# Swapping side chains in a minibinder against a Poecilia C-type lectin domain

The target is a C-type lectin domain-containing protein from Poecilia, possibly just one domain of it.

Target sequence: TCSSSGLFCNVCPLGWTWFQDRCYLFVGTELDWAEAEQYCISHGGNLASIHNREEYAFIRNLIFHVAGNNRRTWVGGYDAVEEGTWQWSDGSRNDFTMWGSGEPNNLNTENCMEINVNEQDCVSDVVCDRNNAFICKRHP

Starting minibinder sequence: DLSEEEIEELNEELQEEIMKGKLSPEEIVEVGKEVGFSDEEIEELIELVEQYRKHPQPFDWVLQLKVNFNLSQEEAVKIVEKLIKAAQ

Computed backbone of the complex, before any changes:
């Protein structure tokens, strides 16, 4: 909520878009995953978790309409604690499978999740020190 | 071909009408049907308007519609214009 104002304050900050009681921001500045996460945290959120196909479609639409293309983009997934065990940086449940064909590809390095690989509808794991645009997600 | 400033003016005008309590669900349904929205898309538009009815700040309606409904800028602008007209 927007603090003590109750129901009137369930809207997103200026510049963010709204979907299903959450706020989303596409940031075209390319940062590594950790820097992108810190940016989102500094703005009250996290790199975006994704929990259903409608949310995924919304995020892809946001990227397309703000960036003008299907820009390769960080989201909040990582498997840094245990290889193959994917978690969302915002702490939400990992309850949705969206991997592209052949993904994740079982690399032995800690990996981070990106979408729009090759400007296509493809979700993949990559080394986390790559620089990408990113999506932040927060509560209204 | 509207400028960024003209789009901002449209966004502000729509937000002002919404904050005044204008734009009934029935009017939103009429606009939605006119532009070819499904029943689900119309319900999403109604929810969006109600969510932002009390928003005191400028809101980028054109961008929000483009993203929620996967529209070109021209299509989103046309819908904003129709919503403003329906509210008046």
């Amino acid at each position: 909520t927007c603090s003590s104002s109750g129901l009137f304050c369930n809207v997103c900050p200026l510049g963010w878009t709204w979907f299903q009681d959450r706020c989303y921001l596409f940031v075209g500045t390319e940062l590594d995953w950790a820097e992108a996460e810190q940016y989102c945290i500094s703005h009250g959120g996290n790199l975006a978790s994704i929990h259903n196909r409608e949310e995924y479609a919304f995020i892809r639409n946001l990227i397309f309409h703000v960036a003008g293309n299907n820009r390769r983009t960080w989201v909040g997934g990582y498997d840094a604690v245990e290889e193959g065990t994917w978690q969302w940086s915002d702490g939400s449940r990992n309850d949705f499978t969206m991997w592209g064909s052949g993904e994740p590809n079982n690399l032995n390095t800690e990996n981070c999740m990106e979408i729009n690989v090759n400007e296509q509808d493809c979700v993949s794991d990559v080394v986390c020190d790559r620089n990408n645009a990113f999506i932040c997600k927060r509560h209204p | 071909d509207l400028s960024e400033e003209e789009i901002e003016e449209l966004n502000e005008e729509l937000q002002e009408e919404i904050m005044k309590g204008k734009l009934s669900p029935e009017e939103i349904v009429e606009v939605g049907k006119e532009v070819g929205f499904s029943d689900e898309e119309i319900e999403e538009l109604i929810e969006l308007v109600e969510q932002y009815r009390k928003h005191p700040q400028p809101f980028d309606w054109v961008l929000q519609l483009k993203v929620n409904f996967n529209l070109s800028q021209e299509e989103a602008v046309k819908i904003v214009e129709k919503l403003i007209k329906a509210a008046q």

Every structure and effect on binding described here is computed, not measured in an experiment.

## 1. Lysine 66 to histidine and asparagine 70 to leucine

Binder Lys66, in helix 4, rests against target His65 and hydrogen bonds to it through its own backbone. Binder Asn70, in the following loop, touches target Asn61 and also hydrogen bonds to His65.

With both swaps, predicted binding is far weaker, and the parent sequence is kept. The model cannot place the mutant reliably. Leucine's side chain cannot hydrogen bond, which may contribute, but either swap could be responsible.

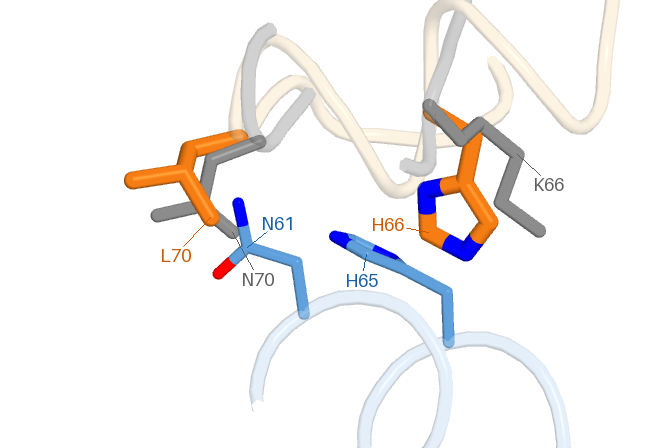
Lysine 66 to histidine and asparagine 70 to leucine, overlaid on the parent's pose, with old side chains gray, new ones orange, and target Asn61 and His65 blue. The close-ups each come from a single predicted structure, whose polar contacts are dashed; the text goes by what most predictions agree on, which may be fewer bonds.

## 2. Lysine 54 to aspartate

Binder Lys54 sits in a loop and has no consistent contact with the target. The modelled interface is essentially unchanged by the swap, so the parent sequence stays. Aspartate finds no steady partner either, suggesting that charge here matters little in this design.

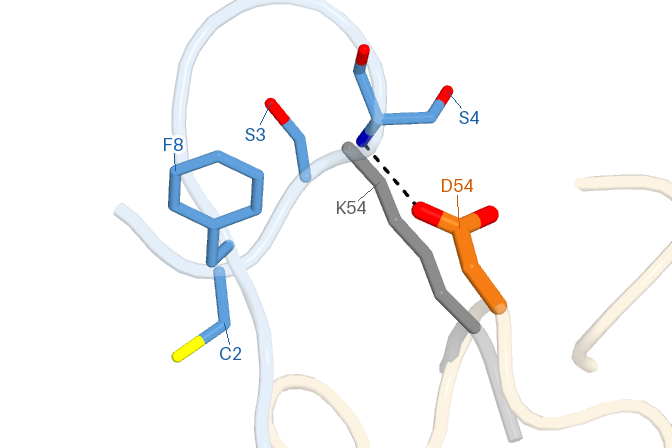
Lysine 54 to aspartate, with target Cys2, Ser3, Ser4 and Phe8.

## 3. Glutamine 64 to tyrosine

From helix 4, binder Gln64 lies against target Thr17 and Trp18 and hydrogen bonds to the Trp18 backbone.

This mutant is far less likely to bind, by the model, and is dropped. No dependable pose emerges. A slim amide suits an exposed stretch of target backbone, whereas tyrosine's bulky ring probably cannot put its hydroxyl in the same place.

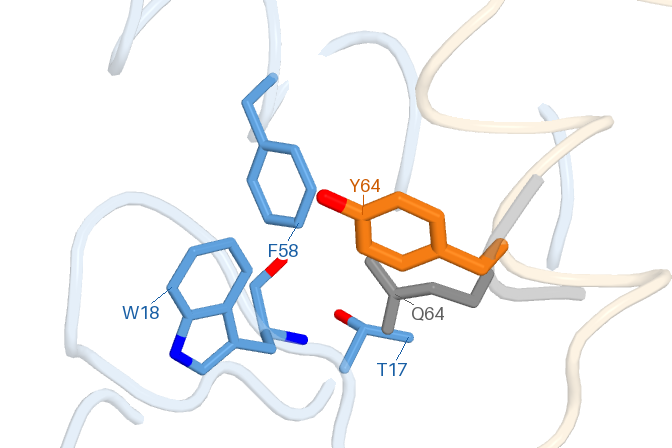
Glutamine 64 to tyrosine, overlaid on the parent's pose, with target Thr17, Trp18 and Phe58.

## 4. Lysine 54 to glutamate

Binder Lys54, which has no steady target partner, now takes the longer acidic side chain. Predicted binding is about the same, and the swap is not kept. Like aspartate, glutamate makes no lasting contact, which likely explains why reversing the charge has so little effect.

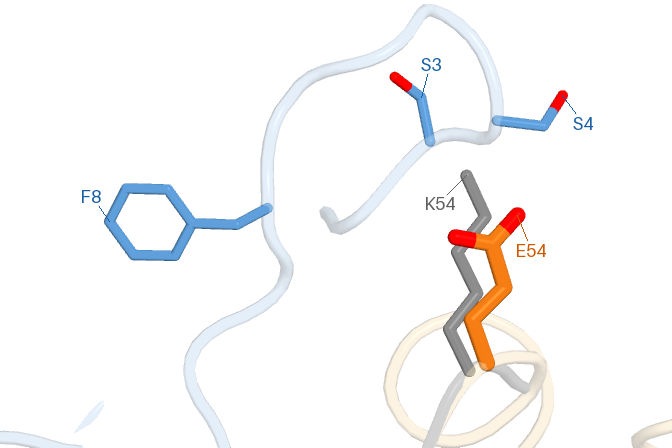
Lysine 54 to glutamate, with target Ser3, Ser4 and Phe8.

## 5. Glutamine 64 to leucine

Leucine replaces binder Gln64, which touches target Thr17 and Trp18 and bonds to the latter's backbone.

The swap is predicted to destabilize the complex severely, so glutamine stays. The mutant's placement is uncertain. Leucine is close to glutamine in size but has no polar group, so the hydrogen bond appears to matter beyond simply filling the space.

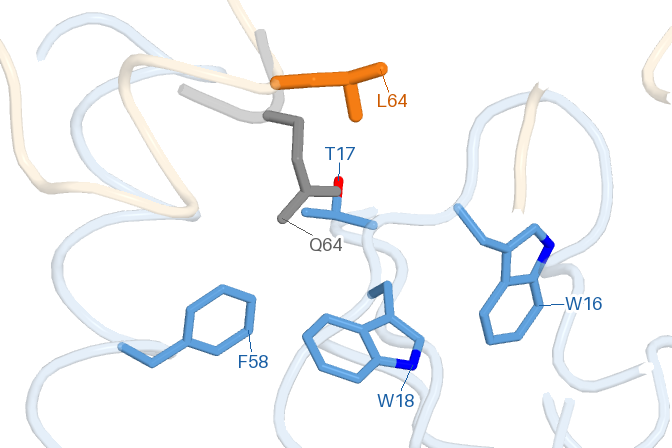
Glutamine 64 to leucine, with target Trp16, Thr17, Trp18 and Phe58.

## 6. Valine 67 to tyrosine

Binder Val67, in helix 4, nestles against Phe58, Asn61 and Leu62 on a target helix, and its backbone hydrogen bonds to Asn61.

The mutant is expected to be a much weaker binder and is set aside. The model settles on no clear arrangement. Compact, nonpolar valine suits this largely hydrophobic patch, and tyrosine is probably too large to let the helices meet.

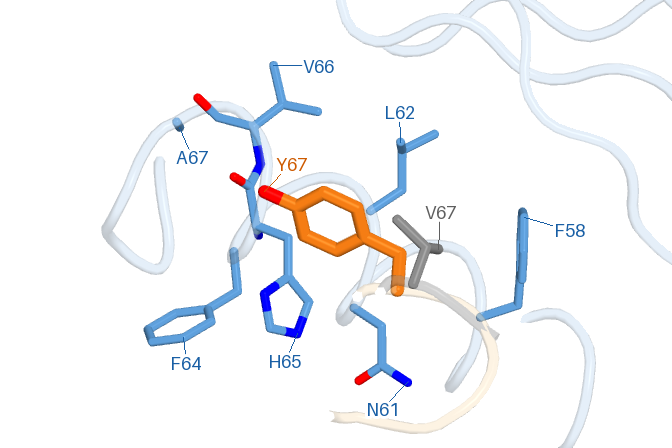
Valine 67 to tyrosine, overlaid on the parent's pose, with target residues including Phe58, Asn61, Leu62 and His65.

## 7. Asparagine 70 to tyrosine

Binder Asn70, which touches target Asn61 and hydrogen bonds to target His65, is now swapped alone.

Predicted binding is weaker, and the parent sequence stands. The pose is too uncertain to give new contacts. A short polar side chain plausibly reaches His65 in a way that a long aromatic one cannot.

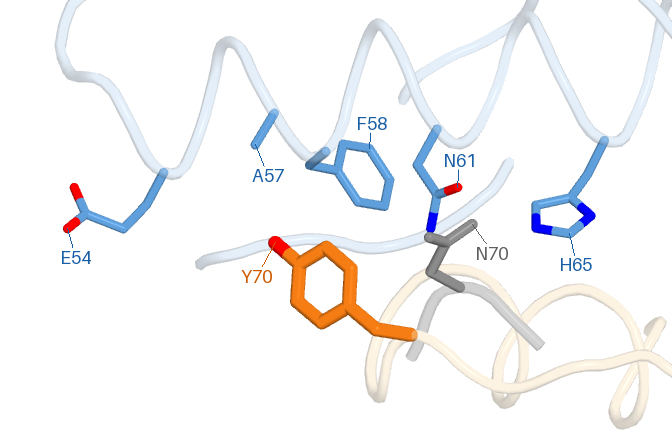
Asparagine 70 to tyrosine, with target residues including Phe58, Asn61 and His65.

## 8. Phenylalanine 59 to tryptophan

Binder Phe59, in the loop between helices 3 and 4, only grazes target Trp16. With tryptophan the modelled interface deteriorates, so the swap is discarded.

The new ring just brushes target Trp18. Binder Val67 gains contact with target His65, but binder Tyr52 loses its hydrogen bond to the target's Cys12 backbone, and binder Leu63 leaves target Thr17. The larger ring may shift its neighbours while adding little itself.

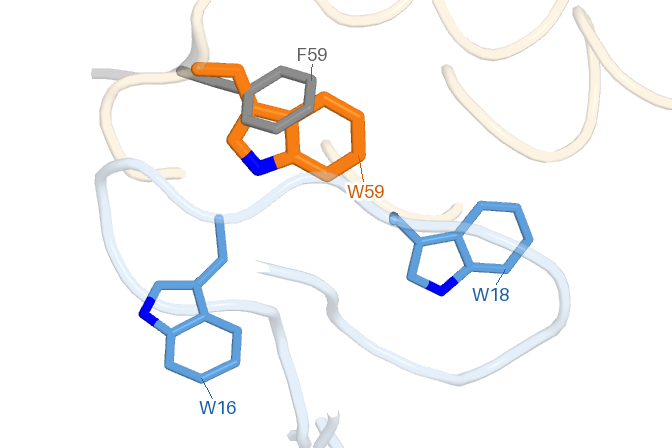
Phenylalanine 59 to tryptophan, with target Trp16 and Trp18.

## 9. Histidine 55 to alanine

Binder His55, in the same loop, leans on target Val11. With alanine the modelled interface improves greatly, and this mutant becomes the parent sequence.

Ala55 touches both Cys9 and Val11 of the target. Binder Gln57 gains a hydrogen bond to the target's Cys12 backbone, and binder Pro58 meets target Leu14, although binder Gln51 loses its bond to the target's Asn10 backbone. A small methyl group suits these nonpolar neighbours and probably lets the binder and target loops lie closer together.

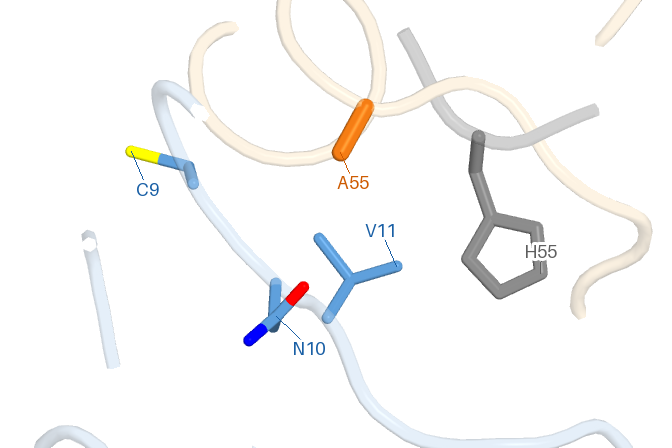
Histidine 55 to alanine, with the old binder overlaid on the new pose beside target Cys9, Asn10 and Val11.

## 10. Lysine 54 to aspartate and aspartate 60 to histidine

In the new parent sequence, binder Lys54 rests on target Cys9, while binder Asp60, further along the loop, skims target Leu14.

The pair makes predicted binding much weaker and is not kept. No reliable pose is found. Aspartate 54 was neutral earlier, but lysine now has a contact to lose, so the blame cannot be assigned to histidine alone.

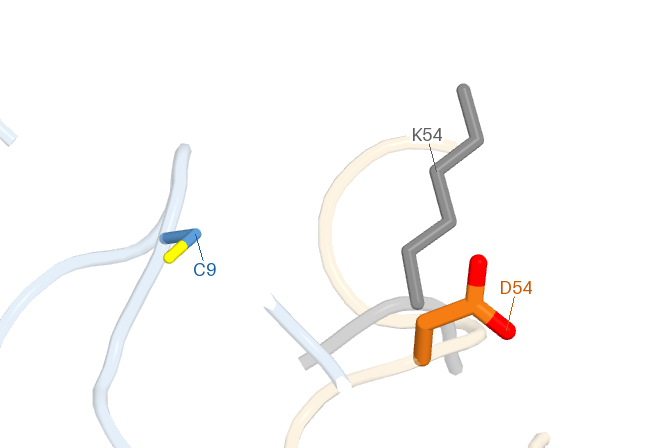
Lysine 54 to aspartate, with target Cys9.

## 11. Lysine 54 to aspartate and valine 62 to glycine

Binder Lys54 touches target Cys9, whereas binder Val62, in helix 4, has no regular target contact. By the model, this mutant is much less likely to bind, and the parent sequence is retained.

Neither new residue holds a target contact. Binder Gln57 and Leu63 part from target Val11 and Thr17, respectively, despite gains elsewhere that include binder Gln51's hydrogen bond. Losing the Cys9 contact may hurt, and flexible glycine may loosen the helix, but these effects are not separated.

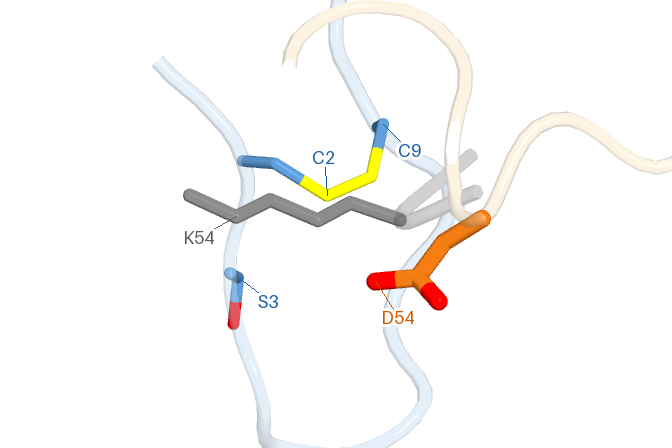
Lysine 54 to aspartate, with target Cys2, Ser3 and Cys9.

## 12. Glutamine 51 to alanine and aspartate 60 to histidine

Binder Gln51, in helix 3, lies against target Trp18, and binder Asp60 lightly touches target Leu14. The modelled interface deteriorates sharply, so neither swap is kept.

Ala51 hardly reaches target Cys9, Val11 and Trp18, and His60 has no steady partner, though binder Tyr52 gains contact with Trp18. Alanine may be too short to cover that ring. However, histidine 60 also appears in mutant 10 and could contribute to both losses.

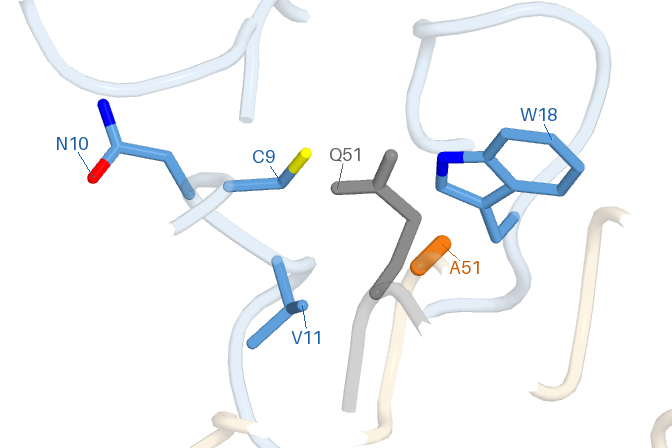
Glutamine 51 to alanine, with target Cys9, Asn10, Val11 and Trp18.

## 13. Methionine 19 to glutamate and glutamate 44 to threonine

Neither binder Met19, in helix 1, nor binder Glu44, in helix 3, consistently touches the target. The mutant is expected to be a weaker binder and is dropped.

The new residues also lack steady contacts, while binder Gln51 regains its bond to target Asn10 and binder Tyr52 meets target Trp18. These contacts do not explain the decline.

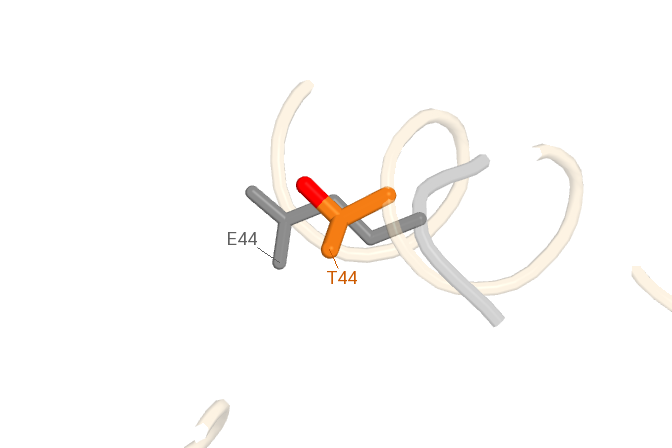
Glutamate 44 to threonine, with no target residue near enough to draw.

## 14. Phenylalanine 59 to leucine

Binder Phe59 now makes glancing contact with target Leu14 and Trp16. Leucine is predicted to stabilize the complex and joins Ala55 in the parent sequence.

Leu59 itself only brushes Trp16, and the gains lie nearby. Binder Gln51 bonds to the target's Asn10 backbone, binder Lys54 forms a backbone-to-backbone hydrogen bond with target Cys9, and binder Pro56 meets target Phe8. Given the opposite result with tryptophan, a smaller, suitably shaped side chain may help the loop settle.

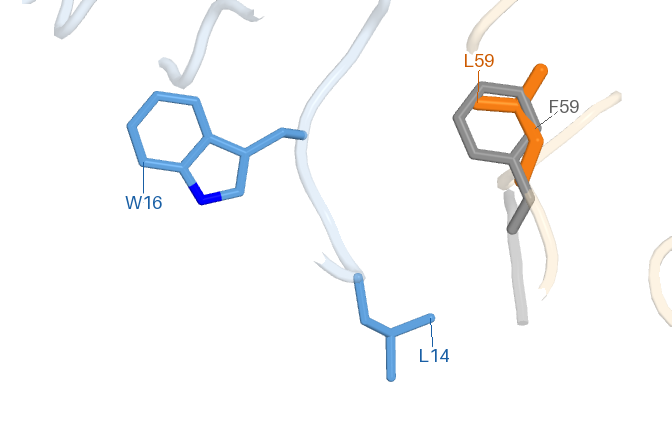
Phenylalanine 59 to leucine, with target Leu14 and Trp16.

## 15. Asparagine 68 to glutamine

Binder Asn68, in helix 4, is just within reach of target Trp18 and Phe58. Predicted binding becomes far weaker with glutamine, leaving the parent sequence unchanged.

The model gives no trustworthy placement. Glutamine keeps the amide and adds only a methylene group, which suggests there is little spare room beside these aromatic rings.

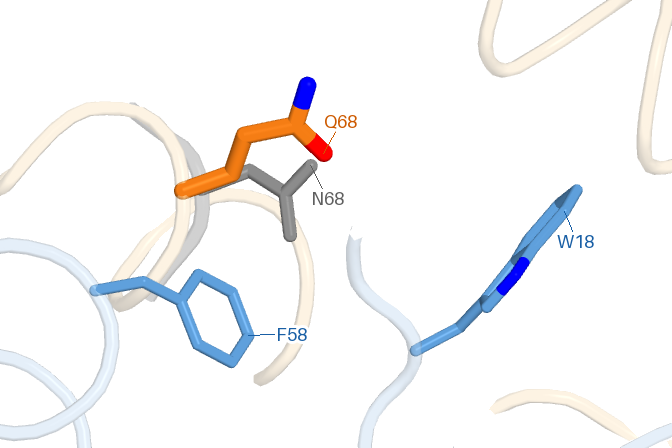
Asparagine 68 to glutamine, with target Trp18 and Phe58.

## 16. Asparagine 68 to alanine and leucine 71 to valine

Binder Asn68 skims target Trp18 and Phe58, and binder Leu71, in a loop, grazes target His65. This mutant is expected to be a stronger binder, and both swaps enter the parent sequence.

Ala68 and Val71 make only faint contact with Phe58 and His65, respectively, and binder Gln64 stops touching target Thr17, so the contacts offer no clear explanation. Small, helix-favoring alanine would fit the crowding suggested by mutant 15, but neither swap can be credited alone.

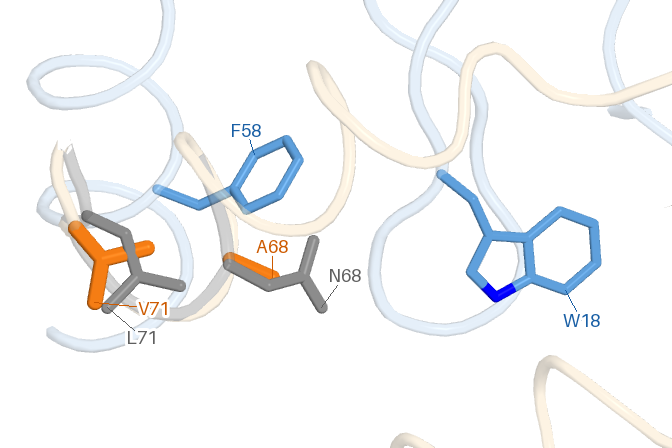
Asparagine 68 to alanine and leucine 71 to valine, with target Trp18 and Phe58.

## 17. Glutamine 64 to arginine

Binder Gln64 still lies against target Trp18 and hydrogen bonds to its backbone. Arginine is predicted to destabilize the complex greatly and is rejected.

No convincing pose remains. Arginine can donate hydrogen bonds, but it is longer, charged and unable to accept them. Together with tyrosine and leucine, it suggests that this site needs both glutamine's length and its neutral amide.

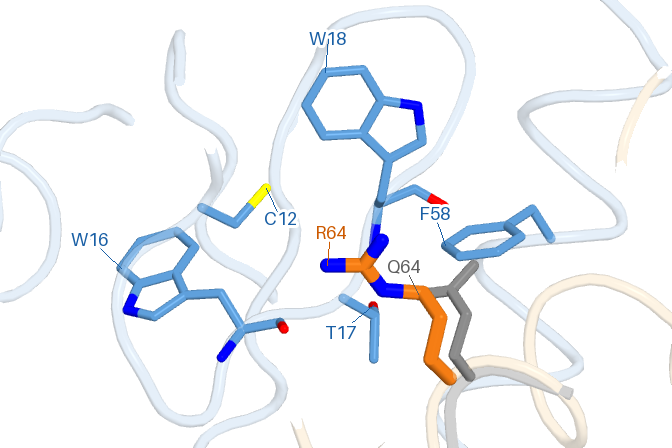
Glutamine 64 to arginine, overlaid on the parent's pose, with target residues including Thr17, Trp18 and Phe58.

## 18. Glutamate 50 to isoleucine and glutamine 51 to phenylalanine

In helix 3, binder Glu50 has no steady target partner, while binder Gln51 touches target Thr1 and Trp18 and bonds to the target's Asn10 backbone. The modelled interface deteriorates badly, and the parent sequence stays.

Ile50 makes no lasting contact, and Phe51 lies on target Cys9 and Val11 instead of the former partners. Nonpolar contact may be a poor trade for glutamine's hydrogen bond and hold on Trp18, although isoleucine could share the blame.

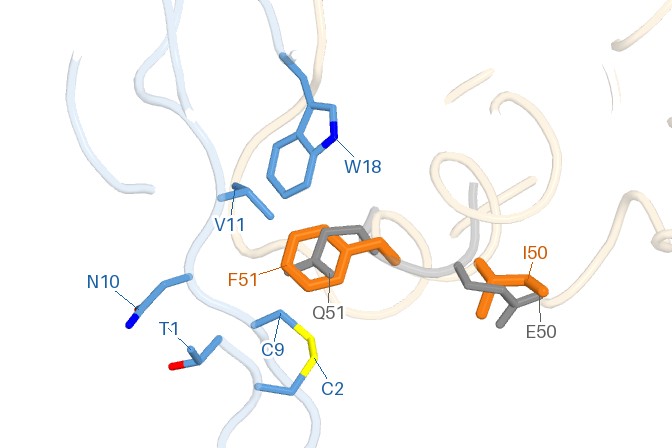
Glutamate 50 to isoleucine and glutamine 51 to phenylalanine, with target residues including Cys9, Asn10, Val11 and Trp18.

## 19. Leucine 59 to isoleucine

Binder Leu59, which just brushes target Trp16, is swapped for its isomer. Predicted binding is far weaker, so leucine is kept.

Ile59 has no steady target contact. Binder Tyr52 and Lys54 lose their hydrogen bonds to target Cys12 and Cys9, and binder Pro56 leaves target Phe8. New contacts with target Trp18 and Thr17 do not compensate. Isoleucine branches closer to the backbone and may reshape the loop, so shape seems to matter here as well as size.

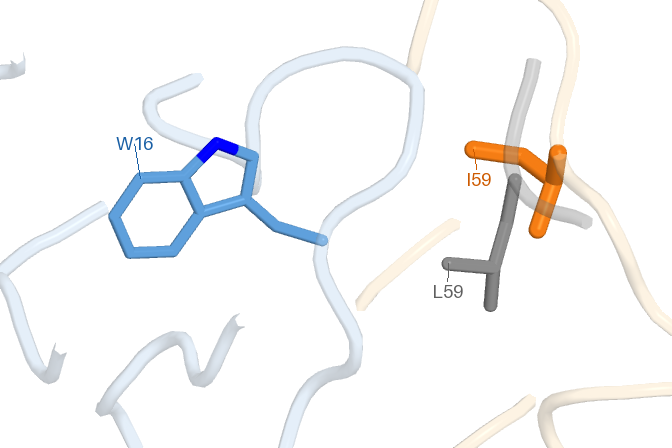
Leucine 59 to isoleucine, with target Trp16.

## What the target wants from a binder

The best design is mutant 16, which is expected to be a far stronger binder than the start. It carries histidine 55 to alanine, phenylalanine 59 to leucine, asparagine 68 to alanine and leucine 71 to valine.

Final sequence: DLSEEEIEELNEELQEEIMKGKLSPEEIVEVGKEVGFSDEEIEELIELVEQYRKAPQPLDWVLQLKVAFNVSQEEAVKIVEKLIKAAQ

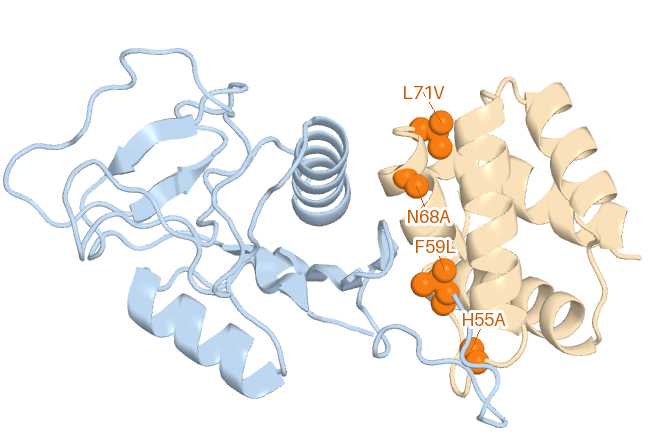
The final complex, with the target pale blue, the binder pale orange and side chains that differ from the start as orange spheres.

The predictions favor a binder that follows the target's loop from Phe8 to Leu14 closely. Binder Gln51, Tyr52, Lys54 and Gln57 hydrogen bond to that loop's backbone, while binder Ala55, Pro56 and Pro58 cover its nonpolar side chains. Small alanine is preferred to histidine at 55. Leucine is preferred at 59, apparently for shaping the binder's loop, over aromatic rings or isoleucine.

Around helix 4, the model favors keeping glutamine at 64 for the target's Trp18 backbone, compact valine at 67 against target Phe58, Asn61 and Leu62, and short, polar asparagine at 70, which joins binder Lys66 at target His65. Binder Leu48 and Leu63 add nonpolar contact, the first with target Trp18 and the second with target Thr17 and Val66. The smaller Ala68 and Val71 are favored as a pair.

The predictions argue against replacing binder Gln64 or adding bulk at 67, 68 or 70. Less certainly, since the swaps come in pairs, they also disfavor replacing binder Gln51, placing histidine at 60 or putting glycine in helix 4.